# Side-chain preferences of an antibody Fv against SarV

A phenylalanine, set between a histidine and a glutamate in a helical segment, marked the site examined on SarV, an HTH-type transcriptional regulator from Staphylococcus aureus. In the starting antibody Fv, the light chain (LC) lay against this ring, while the heavy chain (HC) reached a second aromatic patch. All structures and outcomes described here were computed, and none was checked by experiment.

Target sequence: MSNKVQRFIEAERELSQLKHWLKTTHKISIEEFVVLFKVYEAEKISGKELRDTLHFEMLWDTSKIDVIIRKIYKKELISKLRSETDERQVFYFYSTSQKKLLDKITKEIEVLSVTN

Starting Fv: VH: QVQLVQSGAEVKKPGASVKVSCKGSGYTFTFHSIHWVRQAPGQRLEWIGEINPDNGNTKYNQKFKGRVTLTVDISASTAYMELSSLRSEDTAVYYCARAPQYSPGNGLQIWGQGTLVTVSS VL: DVVMTQSPLSLPVTPGEPASISCRSSQSVQNIYGQNYLNWYLQKPGQSPQLLIYGAKFRYSGVPDRFSGSGSGTDFTLKISRVEAEDVGVYYCMQVLQLPYTFGQGTKVEIK

Computed backbone of the complex, before any changes:
Amino acid sequence: MSNKVQRFIEAERELSQLKHWLKTTHKISIEEFVVLFKVYEAEKISGKELRDTLHFEMLWDTSKIDVIIRKIYKKELISKLRSETDERQVFYFYSTSQKKLLDKITKEIEVLSVTN
Amino acid sequence: QVQLVQSGAEVKKPGASVKVSCKGSGYTFTFHSIHWVRQAPGQRLEWIGEINPDNGNTKYNQKFKGRVTLTVDISASTAYMELSSLRSEDTAVYYCARAPQYSPGNGLQIWGQGTLVTVSS
Amino acid sequence: DVVMTQSPLSLPVTPGEPASISCRSSQSVQNIYGQNYLNWYLQKPGQSPQLLIYGAKFRYSGVPDRFSGSGSGTDFTLKISRVEAEDVGVYYCMQVLQLPYTFGQGTKVEIK
């Protein structure tokens, strides 16, 4: 097995462990966390930009992205507001309590890297 | 708001070194990579390298091999580019720019104002 | 290094008219998954560059919809449907697939 293939398997192992932890500890799928983190990085982002960014980066189609956004919004993990200039355009952002939760999860992941 | 503010212009002699700073504000410094790009008078933009503040990892344009060092000071939200063994052809405006750390194809989104470095004898 | 070649290098335009800028790469800047690692920037006189387009066709936040990008592989185009006075400056394409990342020569857009 080549070094590159072995590194892929090791990366998948680490990701599998993170997926399990996210689901059991925070009731979040990895896909939900990826979308949450994109909003967290941007602090405020339009629905169009969020979809375009994830489509480009992850090769996810827009229907998959919309399903994930709907799930995290239903879980009250993000907030949204309508654009003042185009009411059909939505912006996603975090309330104070939502941001504190993402700060906490992010910090917990930083500490979890003890399984090397 | 979100901005990158660079240190002031520098005049250097050949053989010297220069260290340009780039201070980020209005965002979480460790979530974005910092790229360095230069532009000699009348010339195209030239990519120098990239540093990820979270882990300190760097990528360099091999044209500058051994002469460029990128560093960060996370507590100061500041990135640095040091270029040594300066030559007259290193005269340029040096820019820092911010990109999403996990999305290199999303472009250099926020740019500093530029720092003129003049190398003359 | 991947060489990026723009044409034209100088583009005088009349306000309200369309403009089109070509960018060609010496090697494909499309990965095996079909993603094009090509960006477009505008550098207005006396200013730092600003991002217009990423991924060949995605407008960055705040960029007016008169700007559009297209193309794949080695051939890319930036179009301005109706040039405005504020659009003057030098336009650069940039590939971000292979190290070192490289820019085109620039296309200077001026009002004539």

Numbering was sequential along each chain, making the phenylalanine target F56. Each candidate was built on the baseline, the best design up to that point, and compared with it.

## The heavy-chain loops

The first candidate combined F to N at HC position 31 with L to F at HC position 108. HC F31 had rested on target F37, Y40 and E41, whereas HC L108 had no steady contact. Applied to the baseline, the pair was predicted to be binding-neutral and was not kept. HC N31 only grazed target Y40 and E41, and HC F108 found no steady partner, suggesting that the ring at HC position 31 was dispensable.

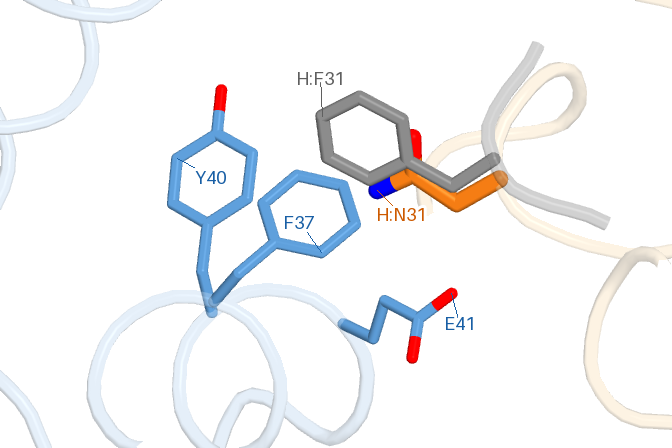
F to N at HC position 31 with target F37, Y40 and E41, showing the old side chain in gray, the new in orange and target residues in blue. In every panel, a dashed line is a polar contact in that particular model; only those that persist from model to model count as bonds in the text.

Y to H at HC position 102 replaced a CDR-H3 residue with no stable target contact. Predicted affinity matched the baseline, which was retained. The histidine also stayed unengaged, probably explaining the tolerance.

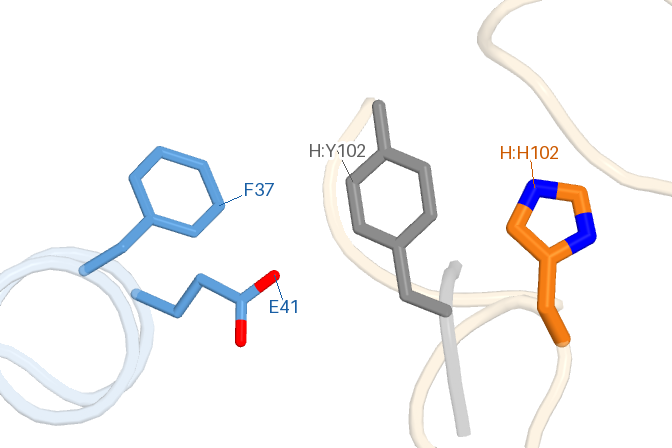
Y to H at HC position 102, with target F37 and E41.

T to N at HC position 28 was paired with N to H at HC position 106. The threonine had brushed target E43, and HC N106 had rested on target E57. Together they left modelled binding unchanged and were not adopted. HC N28 remained peripheral, while HC H106 lay against target T53 and F56, apparently an even trade of contacts.

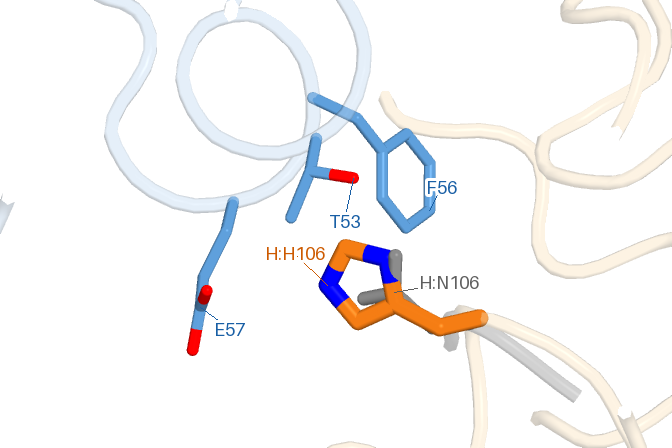
N to H at HC position 106, with target T53, F56 and E57.

H to N at HC position 32 altered a CDR-H1 residue that had skimmed target E41. Predicted recognition was intact, and the baseline stood. The asparagine could not be placed reliably, so no structural explanation was available.

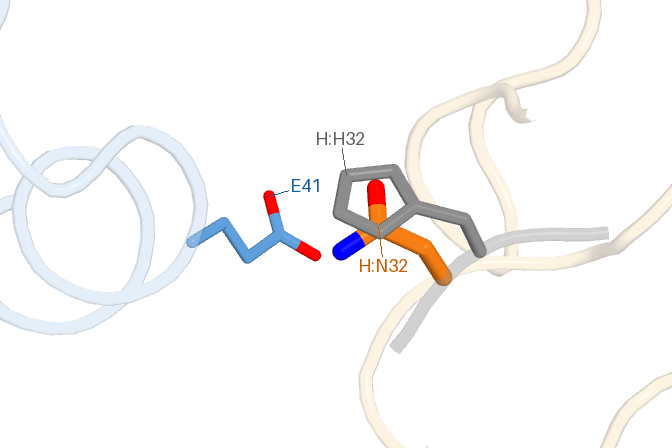
H to N at HC position 32, with target E41.

## CDR-L2 and the aromatic patch facing CDR-H1

R to G at LC position 59 removed a positive charge lying near target K48. The mutation was predicted to be slightly beneficial and entered the baseline. The glycine backbone hydrogen-bonded to target K48, and LC S61 met target E49. Relief of charge repulsion was a plausible cause.

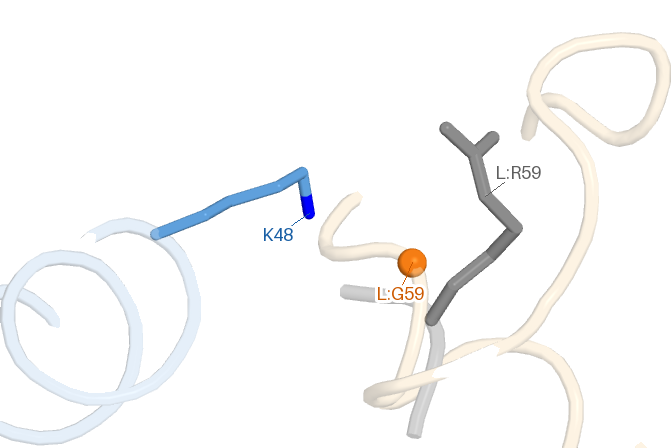
R to G at LC position 59, with target K48.

F to R at HC position 31 replaced the ring lying on target F37, Y40 and E41. In the model, it slightly disfavored binding and was dropped. The arginine hydrogen-bonded to target Y40 and formed a salt bridge with target D103, but left target F37 and approached target K99. Lost hydrophobic contact and the nearby like charge may have outweighed the new bonds.

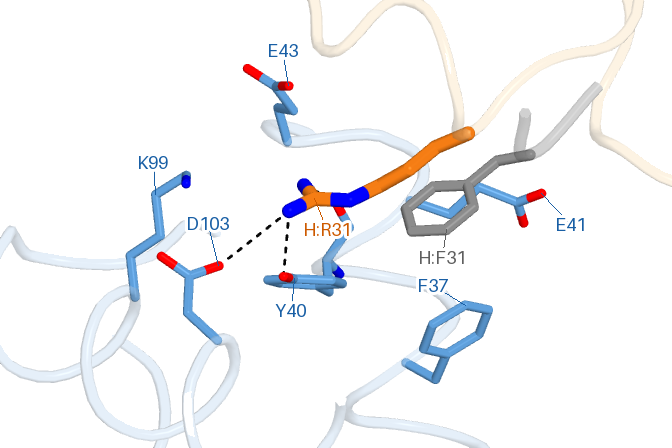
F to R at HC position 31, with target F37, Y40, E41, K99 and D103.

F to Y at HC position 31 added a hydroxyl to that same ring. Computed affinity decreased relative to the baseline, and the mutation was discarded. The tyrosine kept target F37 and Y40 but lost E41, suggesting that a longer, more polar ring fitted less well.

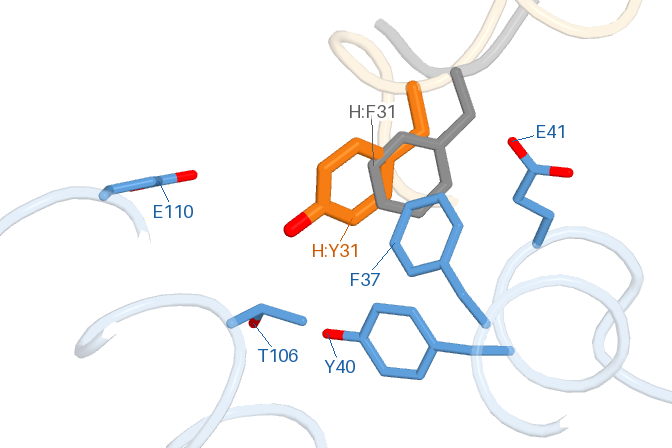
F to Y at HC position 31, with target F37, Y40 and E41.

F to L at LC position 58 changed the residue lying across target D52, H55 and F56. It left predicted binding unchanged and was not kept. Leucine lost target H55 but still covered D52 and F56, so an aliphatic side chain appeared sufficient.

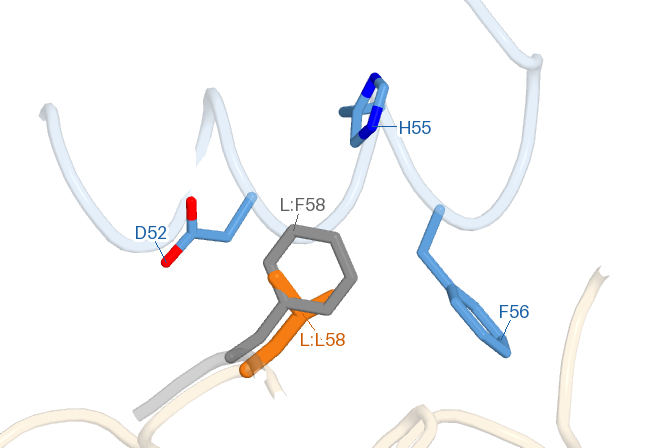
F to L at LC position 58, with target D52, H55 and F56.

F to V at HC position 31 put a small, branched side chain where the ring had met target F37, Y40 and E41. Predicted recognition was better, and this candidate became the baseline. Valine touched all three residues, and HC T28 gained contact with target Y40. A compact hydrophobic group may have let the loop settle more closely.

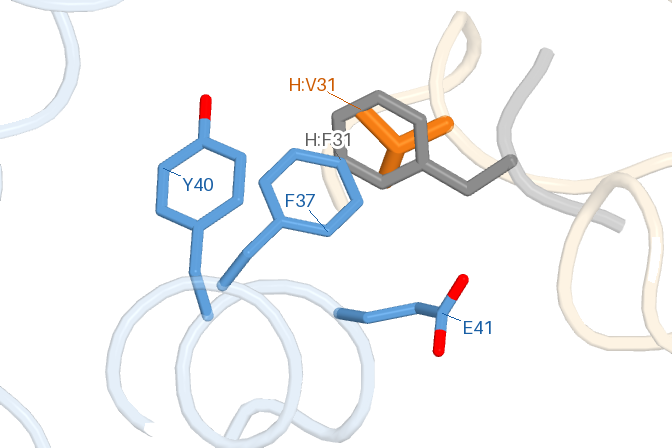
F to V at HC position 31, with target F37, Y40 and E41.

## CDR-H3 and neighboring CDR-H1

N to T at HC position 106 replaced an amide that hydrogen-bonded to target T53 and lay against target E57. The mutation was predicted to benefit binding and was carried forward. Threonine gave up the bond but contacted both target F56 and E57, its methyl group plausibly suiting the ring. Histidine had also reached target F56 in a neutral double mutant, so touching both residues may have mattered.

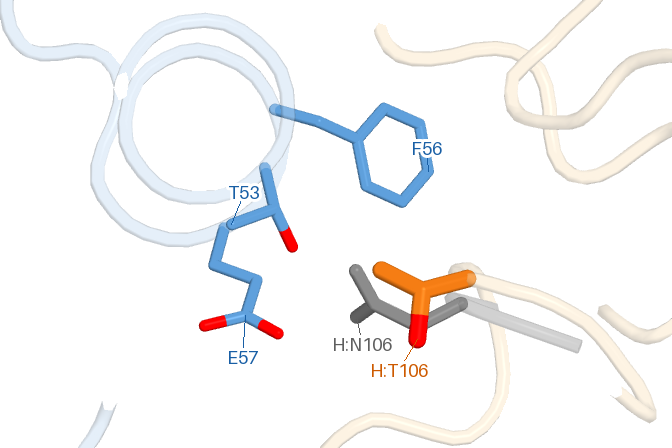
N to T at HC position 106, with target T53, F56 and E57.

V to F at HC position 31 restored the original residue where valine now touched target F37 and E41. Applied to this baseline, it disfavored modelled binding, and valine stayed. The ring added target Y40, but target E43 lost its contact with HC Y27 and its salt bridge with HC R98. Bulk here appeared to disturb neighboring interactions.

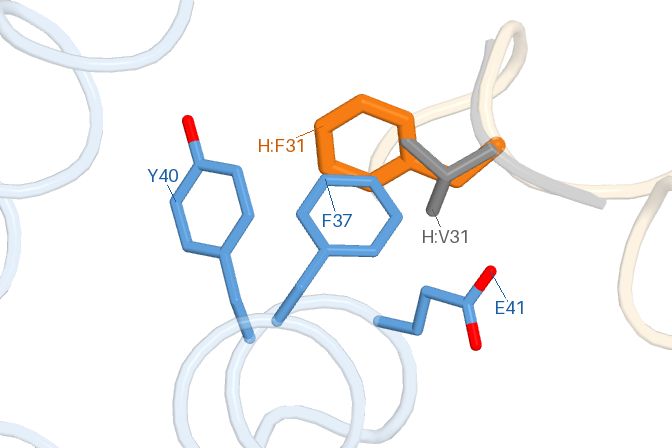
V to F at HC position 31, with target F37, Y40 and E41.

S to R at HC position 103 was combined with G to Y at HC position 105. The serine had hydrogen-bonded to target E57, and the glycine had grazed target F56. Predicted affinity fell far below the baseline, and the pair was rejected. Neither new residue had a well-defined position. Two large side chains may have crowded the loop, but their effects could not be separated.

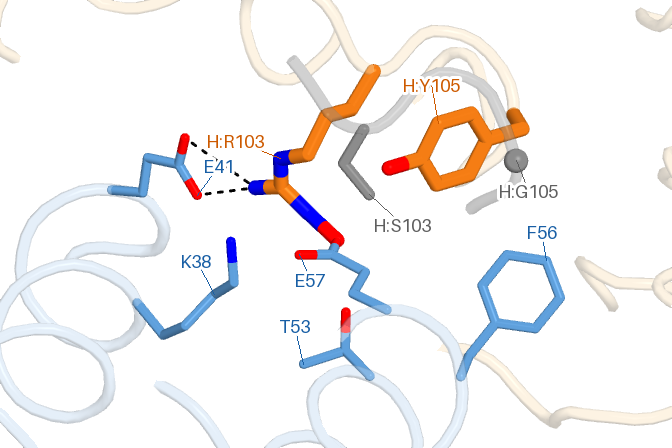
S to R at HC position 103 and G to Y at HC position 105, with target K38, E41, T53, F56 and E57.

Q to Y at HC position 101 changed a residue in marginal contact with target E41. It left computed binding unchanged and was not adopted. The tyrosine backbone hydrogen-bonded to target E41, but HC S103 lost its hold on target E57, possibly cancelling the gain.

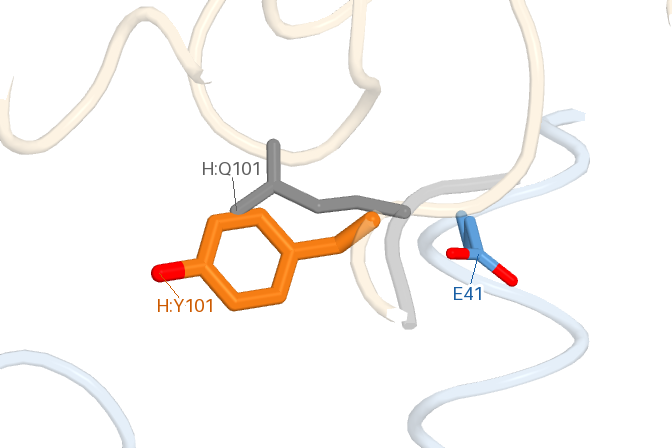
Q to Y at HC position 101, with target E41.

## The light chain around target F56

Q to F at LC position 35 replaced a CDR-L1 residue that hydrogen-bonded to the backbone of target F56 and rested on target L59. The mutation was predicted to be detrimental and was dropped. The ring touched target H55, F56 and L59 but could not supply the hydrogen bond, which was probably worth more than the added packing.

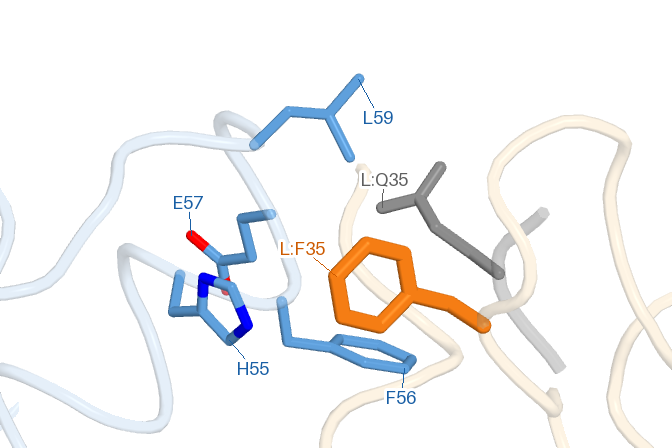
Q to F at LC position 35, with target H55, F56, E57 and L59.

F to W at LC position 58 enlarged the ring lying on target D52, H55 and F56. It slightly disfavored predicted binding and was not retained. Tryptophan reached the same residues, while HC S103 lost packing against target E57. With leucine tolerated here, extra size seemed to offer nothing.

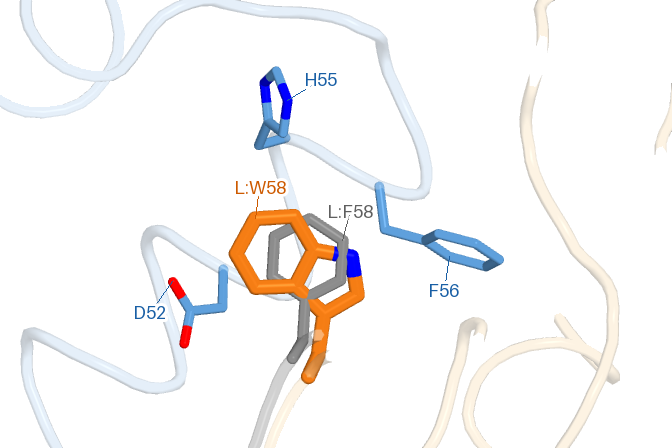
F to W at LC position 58, with target D52, H55 and F56.

## The flanks near target E43 and E49

Y to N at LC position 60 shortened a residue that only brushed target E49. Modelled affinity decreased, and the baseline stood. Asparagine made the same faint contact, so local contacts did not explain the result. The cost may have been indirect, since HC Y27 and R98 lost target E43, and HC H32 lost its bond to the target E41 backbone.

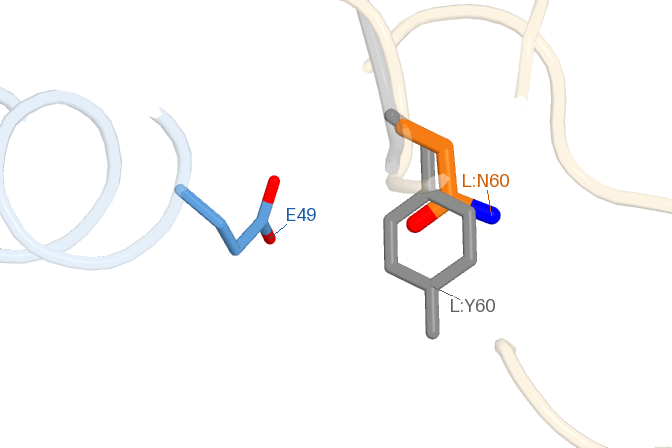
Y to N at LC position 60, with target E49.

V to H at HC position 31 introduced a polar ring where valine met target F37 and E41. It weakened predicted binding and was discarded. Histidine touched both residues and target Y40, but HC Y27, H32 and R98 lost the same interactions as in the preceding candidate. This again suggested a penalty for bulk.

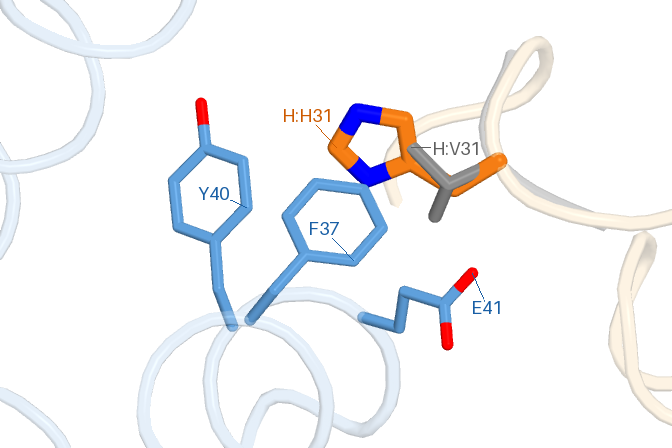
V to H at HC position 31, with target F37, Y40 and E41.

T to M at HC position 28 lengthened a side chain resting on target Y40. Predicted recognition was intact, and the baseline was unchanged. Methionine kept that contact, reached target K99 and bonded through its backbone to target E43. Losses elsewhere, including the HC R98 salt bridge and the contact of HC V31 with target F37, may have offset these gains.

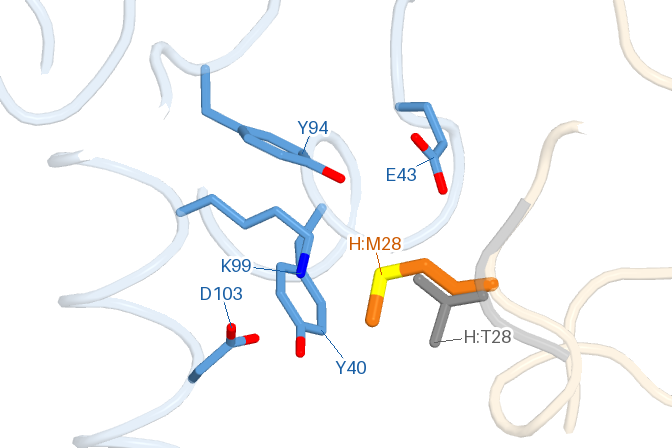
T to M at HC position 28, with target Y40, E43 and K99.

N to K at LC position 36 was combined with G to Q at LC position 59. The asparagine had skimmed target F56, and the glycine target K48, E49 and D52. The pair was predicted to be slightly beneficial and became the baseline. LC K36 and Q59 only grazed target F56 and K48, respectively, but LC Q35 gained a hydrogen bond to the target E57 backbone. That bond may have contributed, although neither mutation could be credited alone.

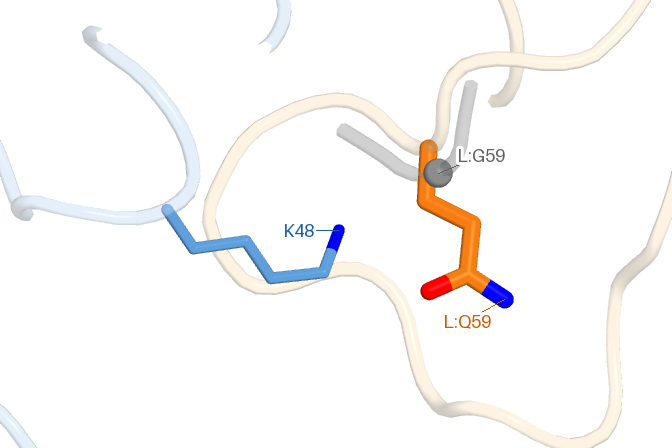
G to Q at LC position 59, with target K48.

## The interface as a whole

The best design differed from the start at HC V31, HC T106, LC K36 and LC Q59. It was predicted to bind far better than the starting Fv, with moderate confidence in the modelled interface.

Final Fv: VH: QVQLVQSGAEVKKPGASVKVSCKGSGYTFTVHSIHWVRQAPGQRLEWIGEINPDNGNTKYNQKFKGRVTLTVDISASTAYMELSSLRSEDTAVYYCARAPQYSPGTGLQIWGQGTLVTVSS VL: DVVMTQSPLSLPVTPGEPASISCRSSQSVQNIYGQKYLNWYLQKPGQSPQLLIYGAKFQYSGVPDRFSGSGSGTDFTLKISRVEAEDVGVYYCMQVLQLPYTFGQGTKVEIK

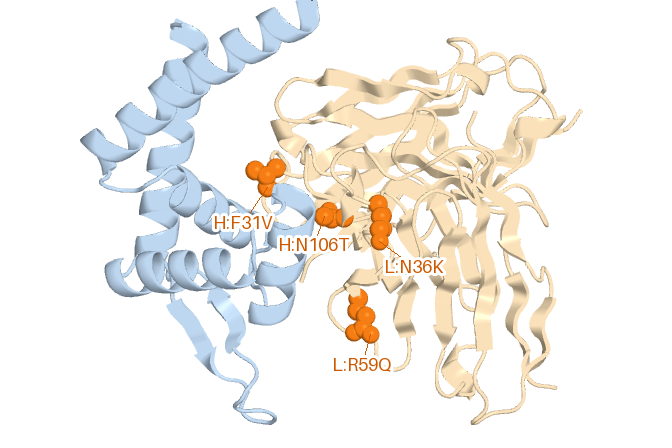
The final complex, with the target in pale blue, the binder in pale orange and side chains that differ from the start as orange spheres.

The predictions favored a binder that covered two aromatic patches with side chains of modest size. Against target F37, Y40 and E41, they favored a compact hydrophobic residue at HC position 31, with valine the best tried, supported by HC T28 and H32. Around target F56 and E57, they favored threonine at HC position 106, a hydrogen-bonding glutamine at LC position 35, and phenylalanine or leucine at LC position 58. HC S103 and LC Y54 added hydrogen bonds to target E57 and the target T53 backbone, respectively.

The predictions argued against rings or arginine at HC position 31, phenylalanine at LC position 35, asparagine at LC position 60 and, most strongly, large residues at HC positions 103 and 105 together. Tryptophan at LC position 58 and arginine at LC position 59, beside target K48, carried slight penalties. Additional contacts were generally not predicted to help when they displaced existing polar interactions.